# Designing a minibinder against a Bacillota acyl-CoA hydrolase

Target, an acyl-CoA hydrolase from Bacillota: MMKDTITFRYRMSDRDVFYGGGVVNGARSITLMEDAAKRLMAKTFGNTGRCVEVKKVRLYTPCFAGDYMEYIAGIRKQEGNKVLIEVRSFKIIEVPTDPPYPSSIDVLENPPLSTVVQFWYEY

Starting binder: DDAARRAIYNYLRDEYYNLLSLLVARNGGKPVIVDFPMRVDRYDEDAIRALRKEIRKLEKELEKQ

The two are predicted to dock like this:
Amino acid sequence: MMKDTITFRYRMSDRDVFYGGGVVNGARSITLMEDAAKRLMAKTFGNTGRCVEVKKVRLYTPCFAGDYMEYIAGIRKQEGNKVLIEVRSFKIIEVPTDPPYPSSIDVLENPPLSTVVQFWYEY
Amino acid sequence: DDAARRAIYNYLRDEYYNLLSLLVARNGGKPVIVDFPMRVDRYDEDAIRALRKEIRKLEKELEKQ
């Protein structure tokens, strides 16, 4: 089975903050991670599928307005038409505004892990 | 009636995740690890009750901060 992944980046804005102290809304973070999972389903199976369960949520570091985040989705296992997708988010602290090459925006060495979520999907 | 239960469940789910993000921000660098399965297509009264219980646990934990 070929391993597919989805990676995308998103800058947190003041509109993503609900609580004081600049902490990004957890529901907003989960929504972005679900988007990564649906993109992976579409890429791998040609079908965005349907999320049936959020199995695990692990939060290591908070997100704040102004943070640049990277989301990486991959398949952990598949049982027939049921797919366990894991999404990891990383806090990218130093992302150049005008990178000279696309590879300069690739994975930064040692970006801190922010959140890990597992989703069960069916298609 | 089913639409009302779905709306309540979605609201509680969002609140649950919002409280988790607040907890990790106040947790002194310690990770927040929750192994509570959140079923998306099941929002009966038992599911709502279980989610409210989890929210109360988070609220109590935040009060200790």
């Amino acid at each position: 089975m070929m391993k597919d992944t989805i990676t995308f980046r998103y800058r947190m804005s003041d509109r993503d903050v609900f609580y004081g102290g600049g902490v990004v809304n957890g529901a907003r973070s989960i929504t972005l991670m679900e988007d990564a999972a649906k993109r992976l389903m579409a890429k791998t199976f040609g079908n965005t599928g349907r999320c049936v369960e959020v199995k695990k949520v692990r939060l290591y570091t908070p997100c704040f307005a102004g943070d640049y985040m990277e989301y990486i989705a991959g398949i952990r296992k598949q049982e027939g038409n049921k797919v366990l997708i894991e999404v990891r988010s990383f806090k990218i602290i130093e992302v150049p505004t005008d990178p000279p090459y696309p590879s300069s925006i690739d994975v930064l060495e040692n970006p801190p892990l922010s959140t890990v979520v597992q989703f069960w999907y069916e298609y | 009636d089913d639409a009302a239960r779905r709306a309540i469940y979605n609201y509680l789910r969002d609140e649950y995740y919002n409280l988790l993000s607040l907890l990790v921000a106040r947790n002194g660098g310690k990770p927040v690890i929750v192994d509570f399965p959140m079923r998306v297509d099941r929002y009966d009264e038992d599911a709502i009750r279980a989610l409210r219980k989890e929210i109360r646990k988070l609220e109590k934990e935040l009060e200790k901060q």

All structures and binding effects here are computed predictions that only experiments could confirm.

## The binder's helix, strand and loop

Problem: With the starting binder as the reference, what does L22V+R39K do, changing its first helix and the loop after its strand?

Solution: Predicted affinity falls. Binder R39 rests against target E53, whereas K39 only grazes V52 and E53. Binder V22 finds target F18, where leucine merely brushed Y19. The weaker loop contact may outweigh that addition, but neither change is tested alone.

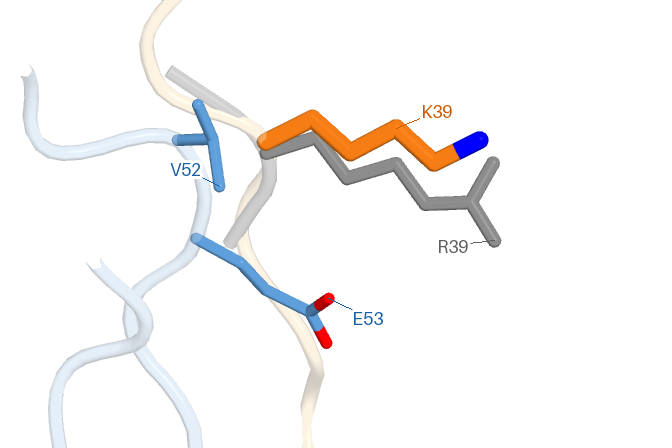
R39K beside target V52 and E53, with the old side chain gray, the new one orange and target residues blue. These views use one predicted model apiece and draw its polar contacts as dashes; the discussion ignores those that don't recur across predictions.

Problem: How do two aromatic rings fare, with L23Y+V40F in the helix and loop?

Solution: This mutant ranks far lower. Binder position 23 has no lasting target contact either way. F40 keeps valine's backbone hydrogen bond to target V52 and extends its packing from C51 and V52 to V54, but binder D41 loses its salt bridge to target R50. The rigid ring may fit this site poorly.

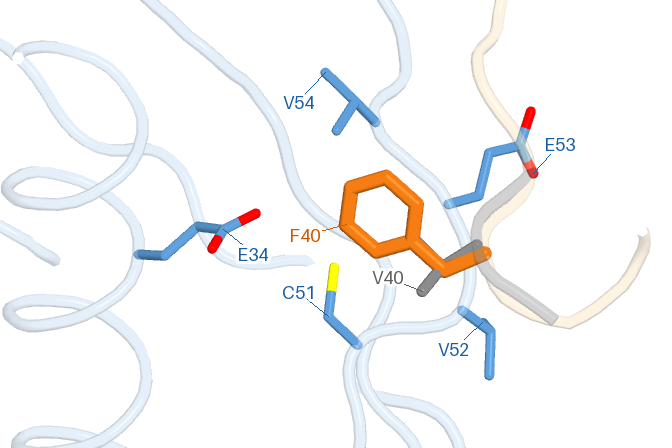
V40F with target E34, C51, V52, E53 and V54.

Problem: What follows from N18D+V32I, a charge in the helix and an extra carbon in the strand?

Solution: The modelled interface deteriorates. Binder D18 retains hydrogen bonds to the target backbone at G26 and A27 but loses asparagine's bond to N25. Binder I32 meets target L59 just as valine does. Contacts with target Y60 and R50 also disappear, and this pair alone cannot tell us which change is responsible.

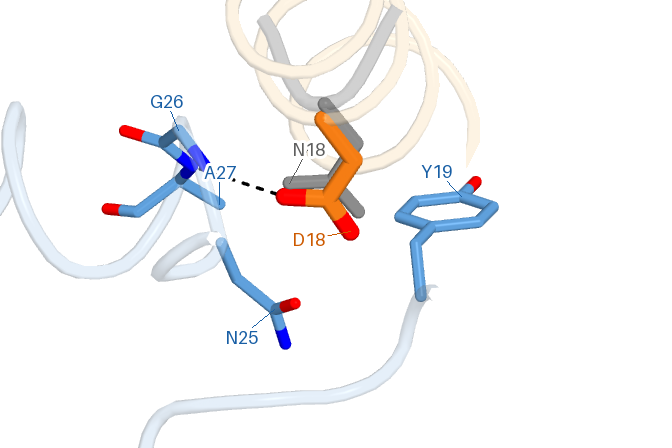
N18D among target Y19, N25, G26 and A27.

Problem: Suppose I33E puts an acid on the binder's strand. Which way does the prediction move?

Solution: Predicted affinity rises, and I33E joins the reference. Isoleucine simply lies against target R58; glutamate keeps that contact and adds a salt bridge, plausibly the source of the gain. Next door, binder V34 gains packing with target V57 and a backbone hydrogen bond to R58, while binder R39 forms a salt bridge with target E53.

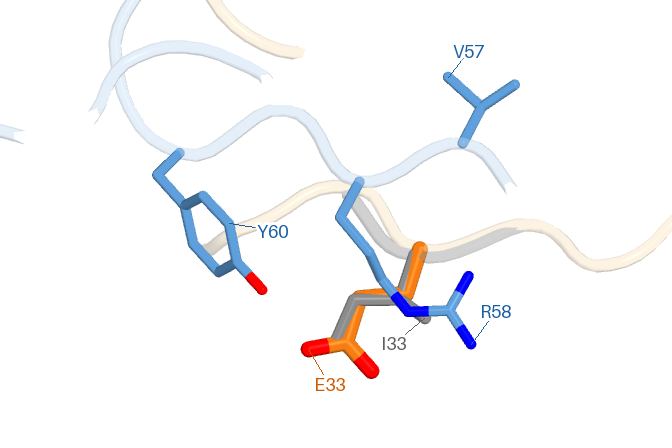
I33E alongside target V57, R58 and Y60.

Problem: What happens when R39A trims a loop side chain to a methyl group?

Solution: There is a predicted loss. Alanine scarcely reaches target V52 and E53, giving up both arginine's packing and its salt bridge with E53. This single change suggests that reach and positive charge are useful here.

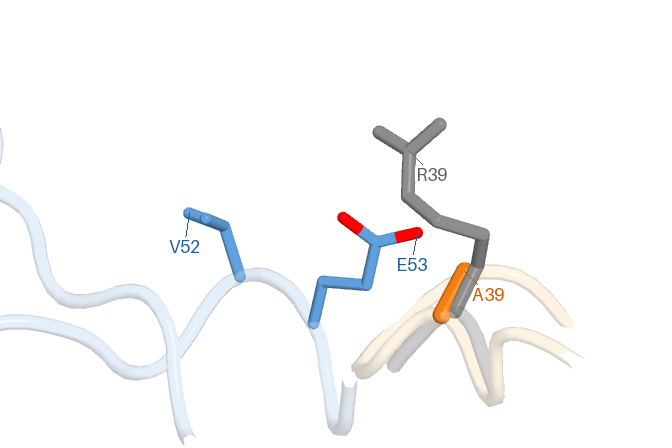
R39A next to target V52 and E53.

Problem: What should we expect from N18R+D41Y, enlarging one helix residue and one loop residue?

Solution: The mutant is expected to be a far weaker binder. In the reference, binder N18 bonds to the backbone of target G26 and A27, while D41 only skims target R50 and V52. The mutant cannot be placed reliably on the target, so there are no new contacts to explain the result.

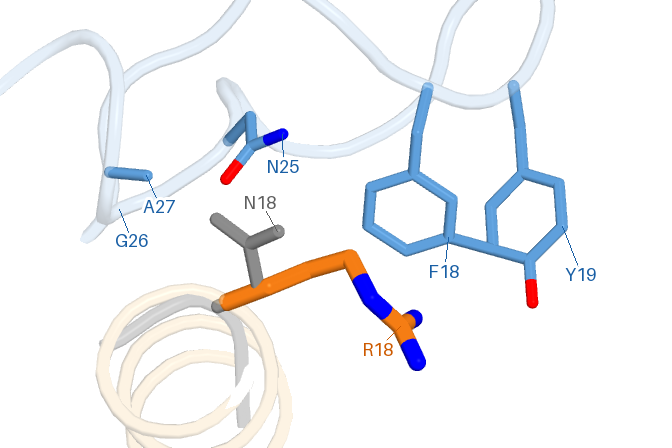
N18R with target F18, Y19, N25, G26 and A27.

## Packing along the target's strands

Problem: Two small helix residues face the target. How does S21W+A25F compare?

Solution: It ranks lower. Binder S21 hydrogen-bonds to the backbone of target V24 and G26; tryptophan trades these bonds for contact with G26 and L59 through P62. Binder F25 touches target V24, P62 and F64, where alanine touched V23 and P62. Binder Y17, V24 and V32 each lose some packing, suggesting that the added bulk disturbs the fit.

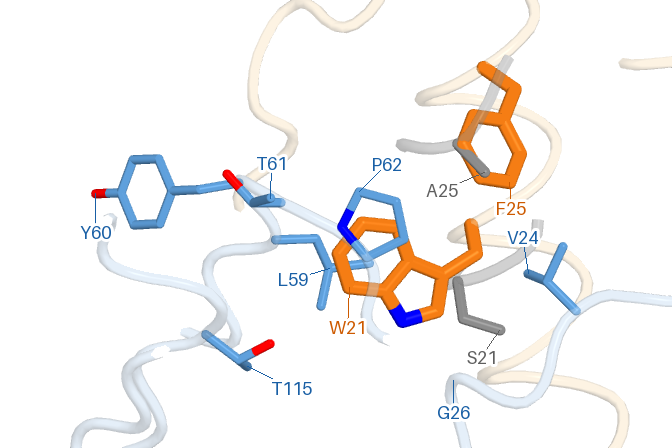
S21W+A25F with target V24, G26 and L59 through P62.

Problem: What is the effect of M38I+V40M, which keeps both loop positions hydrophobic?

Solution: The modelled interface improves, and both changes enter the reference. Binder positions 38 and 40 keep their backbone bonds to target V54 and V52, and M40 covers target C51 and V52 as valine did. I38 actually loses methionine's packing with target V54, and binder R39 loses its salt bridge, so the contacts leave this gain unexplained.

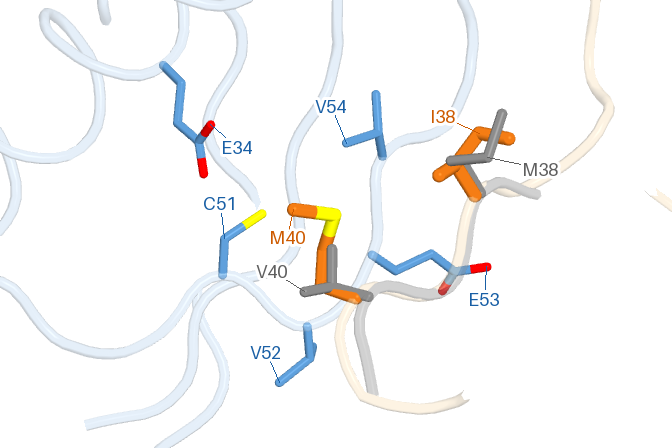
M38I+V40M beside target E34 and C51 through V54.

Problem: Does it matter if L20I merely moves a side-chain branch in the helix?

Solution: Predicted affinity falls sharply. Both isomers touch target L59, but binder V32 loses its packing there, and binder V24 exchanges target Y60 for T61. Isoleucine branches closer to the backbone and suits helices less well, which may unsettle this cluster, although the contact shifts look modest for such a loss.

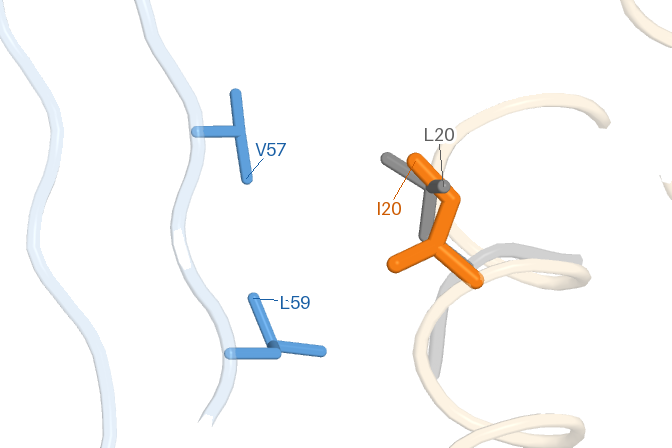
L20I near target V57 and L59.

Problem: Where does A25V+F36W rank, with more bulk in both helix and loop?

Solution: It ranks lower than the reference. Binder V25 reaches the same target residues as alanine, V23 and P62, and W36 hardly meets target V54, like phenylalanine before it. Meanwhile binder V24 and V34 lose packing with target Y60 and V57, respectively. The larger residues find no new partners and may displace their neighbours.

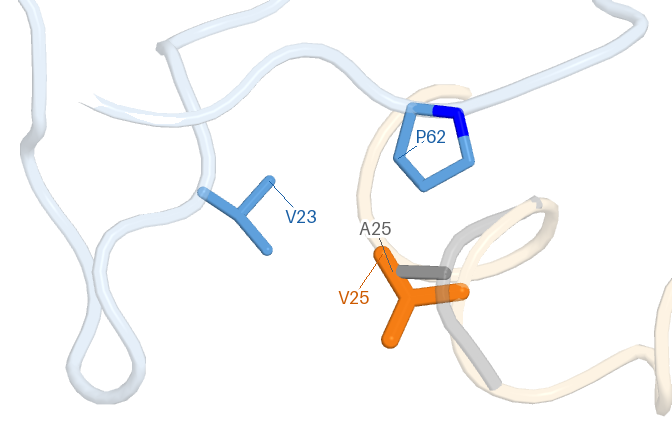
A25V with target V23 and P62.

Problem: What comes of V24L+P37V, lengthening a helix side chain and replacing a loop proline?

Solution: The result is a predicted gain, and this mutant becomes the reference. Binder L24 adds target T61 to valine's contacts with L59, Y60 and P62. Binder V37 reaches target K55 as well as proline's partner, E53. Binder R39 regains its salt bridge, and E33 hydrogen-bonds to target Y60. Broader packing at either changed position could contribute.

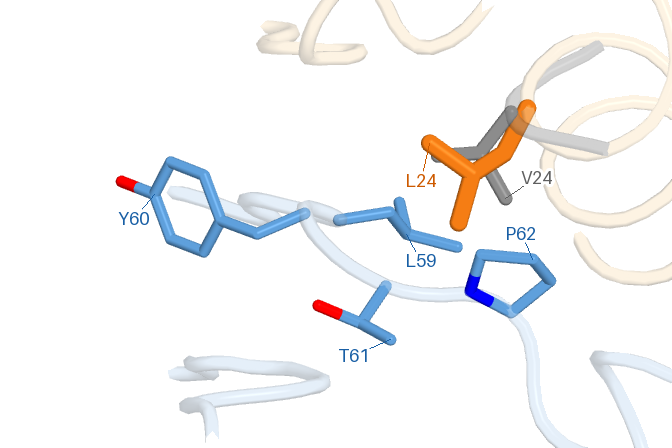
V24L against target L59, Y60, T61 and P62.

## Hydrogen bonds and charges across the interface

Problem: How does the prediction respond to N18W+I38F, aromatic changes in the helix and loop?

Solution: We expect a weaker binder. Binder W18 spreads over target F18, Y19 and N25 but forfeits asparagine's bonds to the G26 and A27 backbone. F38 keeps its backbone bond to target V54 and adds packing there. The extra contact apparently fails to repay the lost hydrogen bonds, though F38 may share the blame.

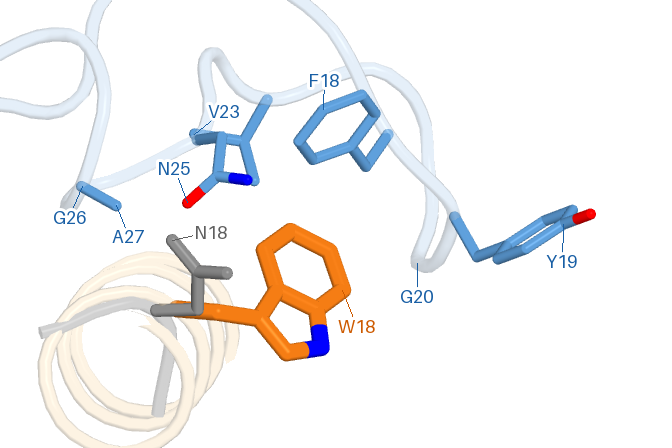
N18W among target F18, Y19, N25, G26 and A27.

Problem: And V32M+R39H, with methionine in the strand and histidine in the loop?

Solution: The modelled interface deteriorates. Binder M32 preserves valine's backbone bond and packing with target L59. H39 still touches target E53, but a hydrogen bond replaces the salt bridge. Histidine is shorter and mostly uncharged, so this agrees with R39A, without ruling out a cost from M32.

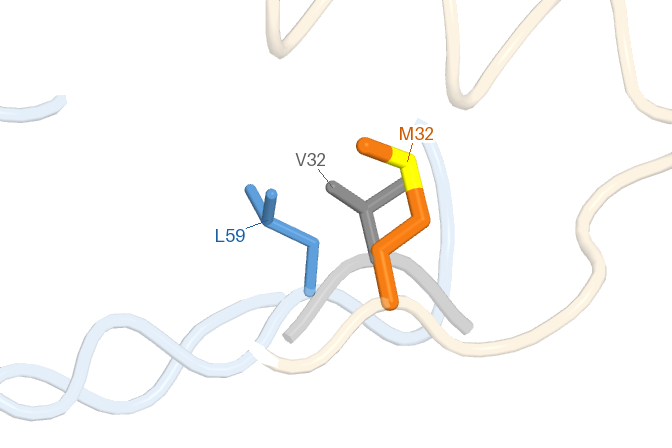
V32M beside target L59.

Problem: What if D14N+L24N places two amides on the helix?

Solution: Predicted affinity is about the same, and the reference stays. Binder position 14 touches target A27 either way. N24 gives up leucine's packing with target Y60, T61 and P62 but hydrogen-bonds to the backbone of L59 and Y60, while binder D35 gains a salt bridge to target K56. These polar contacts may offset the lost packing.

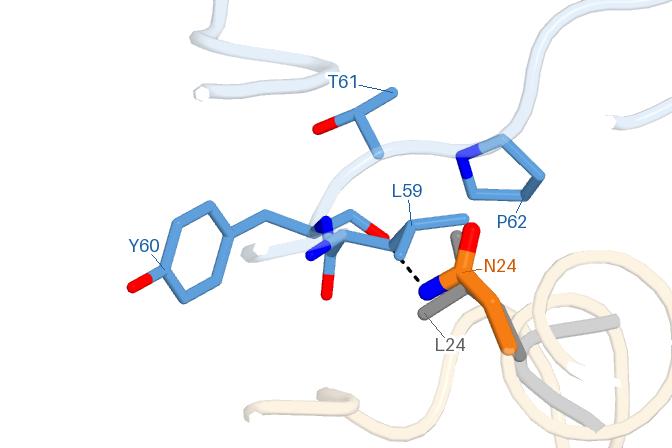
L24N with target L59, Y60, T61 and P62.

Problem: How does E33V+V37S fare, making the strand less polar and the loop more so?

Solution: It brings a predicted loss. Binder V33 still lies against target R58 but cannot make glutamate's hydrogen bond to Y60. Binder S37 bonds to target E53 while losing valine's contact with K55. Salt bridges from binder D35 to target R58 and binder R39 to target E53 also vanish, so the cost may be spread across both regions.

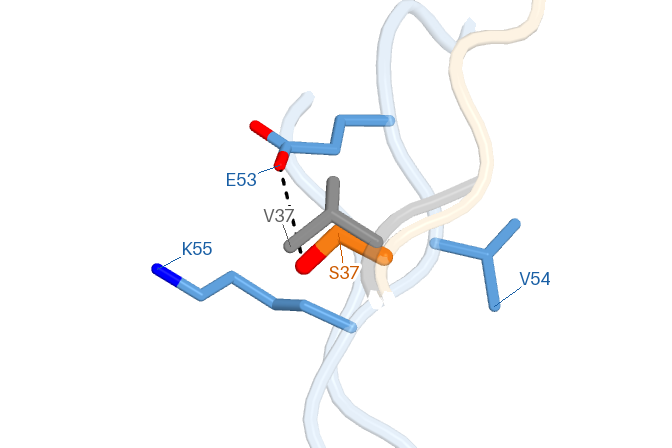
V37S near target E53, V54 and K55.

Problem: What does the helix change N18D do on its own?

Solution: The ranking is essentially unchanged, so the reference keeps N18. Aspartate loses packing with target N25 but holds the backbone bonds to G26 and A27, suggesting that these are what matters. This casts suspicion on V32I in the earlier pair, although the reference has since changed.

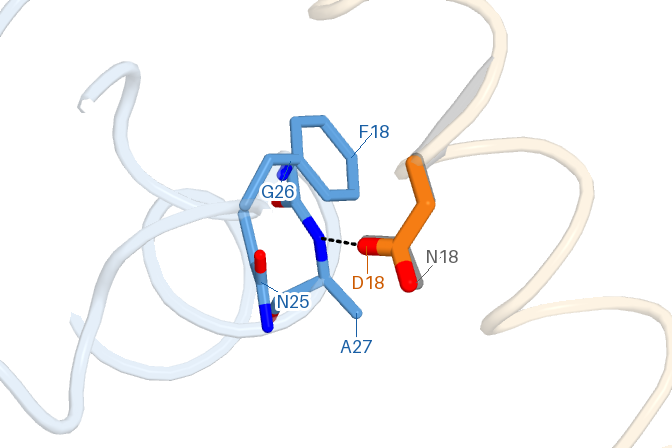
N18D beside target F18, N25, G26 and A27.

## The whole interface

The best design carries V24L+I33E+P37V+M38I+V40M. It ranks far higher than the start, and its interface is predicted with confidence.

Final binder: DDAARRAIYNYLRDEYYNLLSLLLARNGGKPVEVDFVIRMDRYDEDAIRALRKEIRKLEKELEKQ

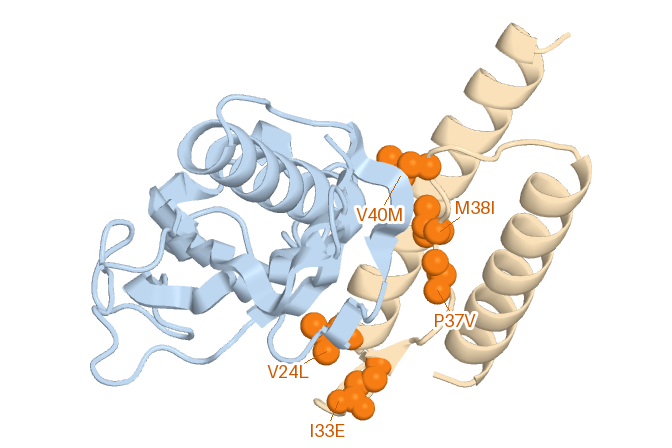
The final complex, with the target pale blue, the binder pale orange and side chains that differ from the start as orange spheres.

What, then, does this target want? The predictions favor a binder whose backbone at positions 32, 34, 38 and 40 pairs with target L59, V57, V54 and V52. Along that stretch, single changes support glutamate at 33 beside target R58 and Y60, and arginine at 39 opposite target E53. Hydrophobic V37, I38 and M40 suit the binder's loop, though each arrives as half of a pair.

On the binder's helix, the predictions favor leucine at 20 against target L59, and a compact hydrogen-bond acceptor, asparagine or aspartate, at 18 facing target G26 and A27. Position 24 appears to accept either leucine's packing or asparagine's hydrogen bonds, while 21 and 25 seem best kept small.

The clearest changes to avoid are L20I and R39A. Paired changes also argue, less directly, against bulk at binder positions 18, 21 and 25, aromatic rings at 38 and 40, and replacing V32: in these models, touching more of the target often fails to improve the design.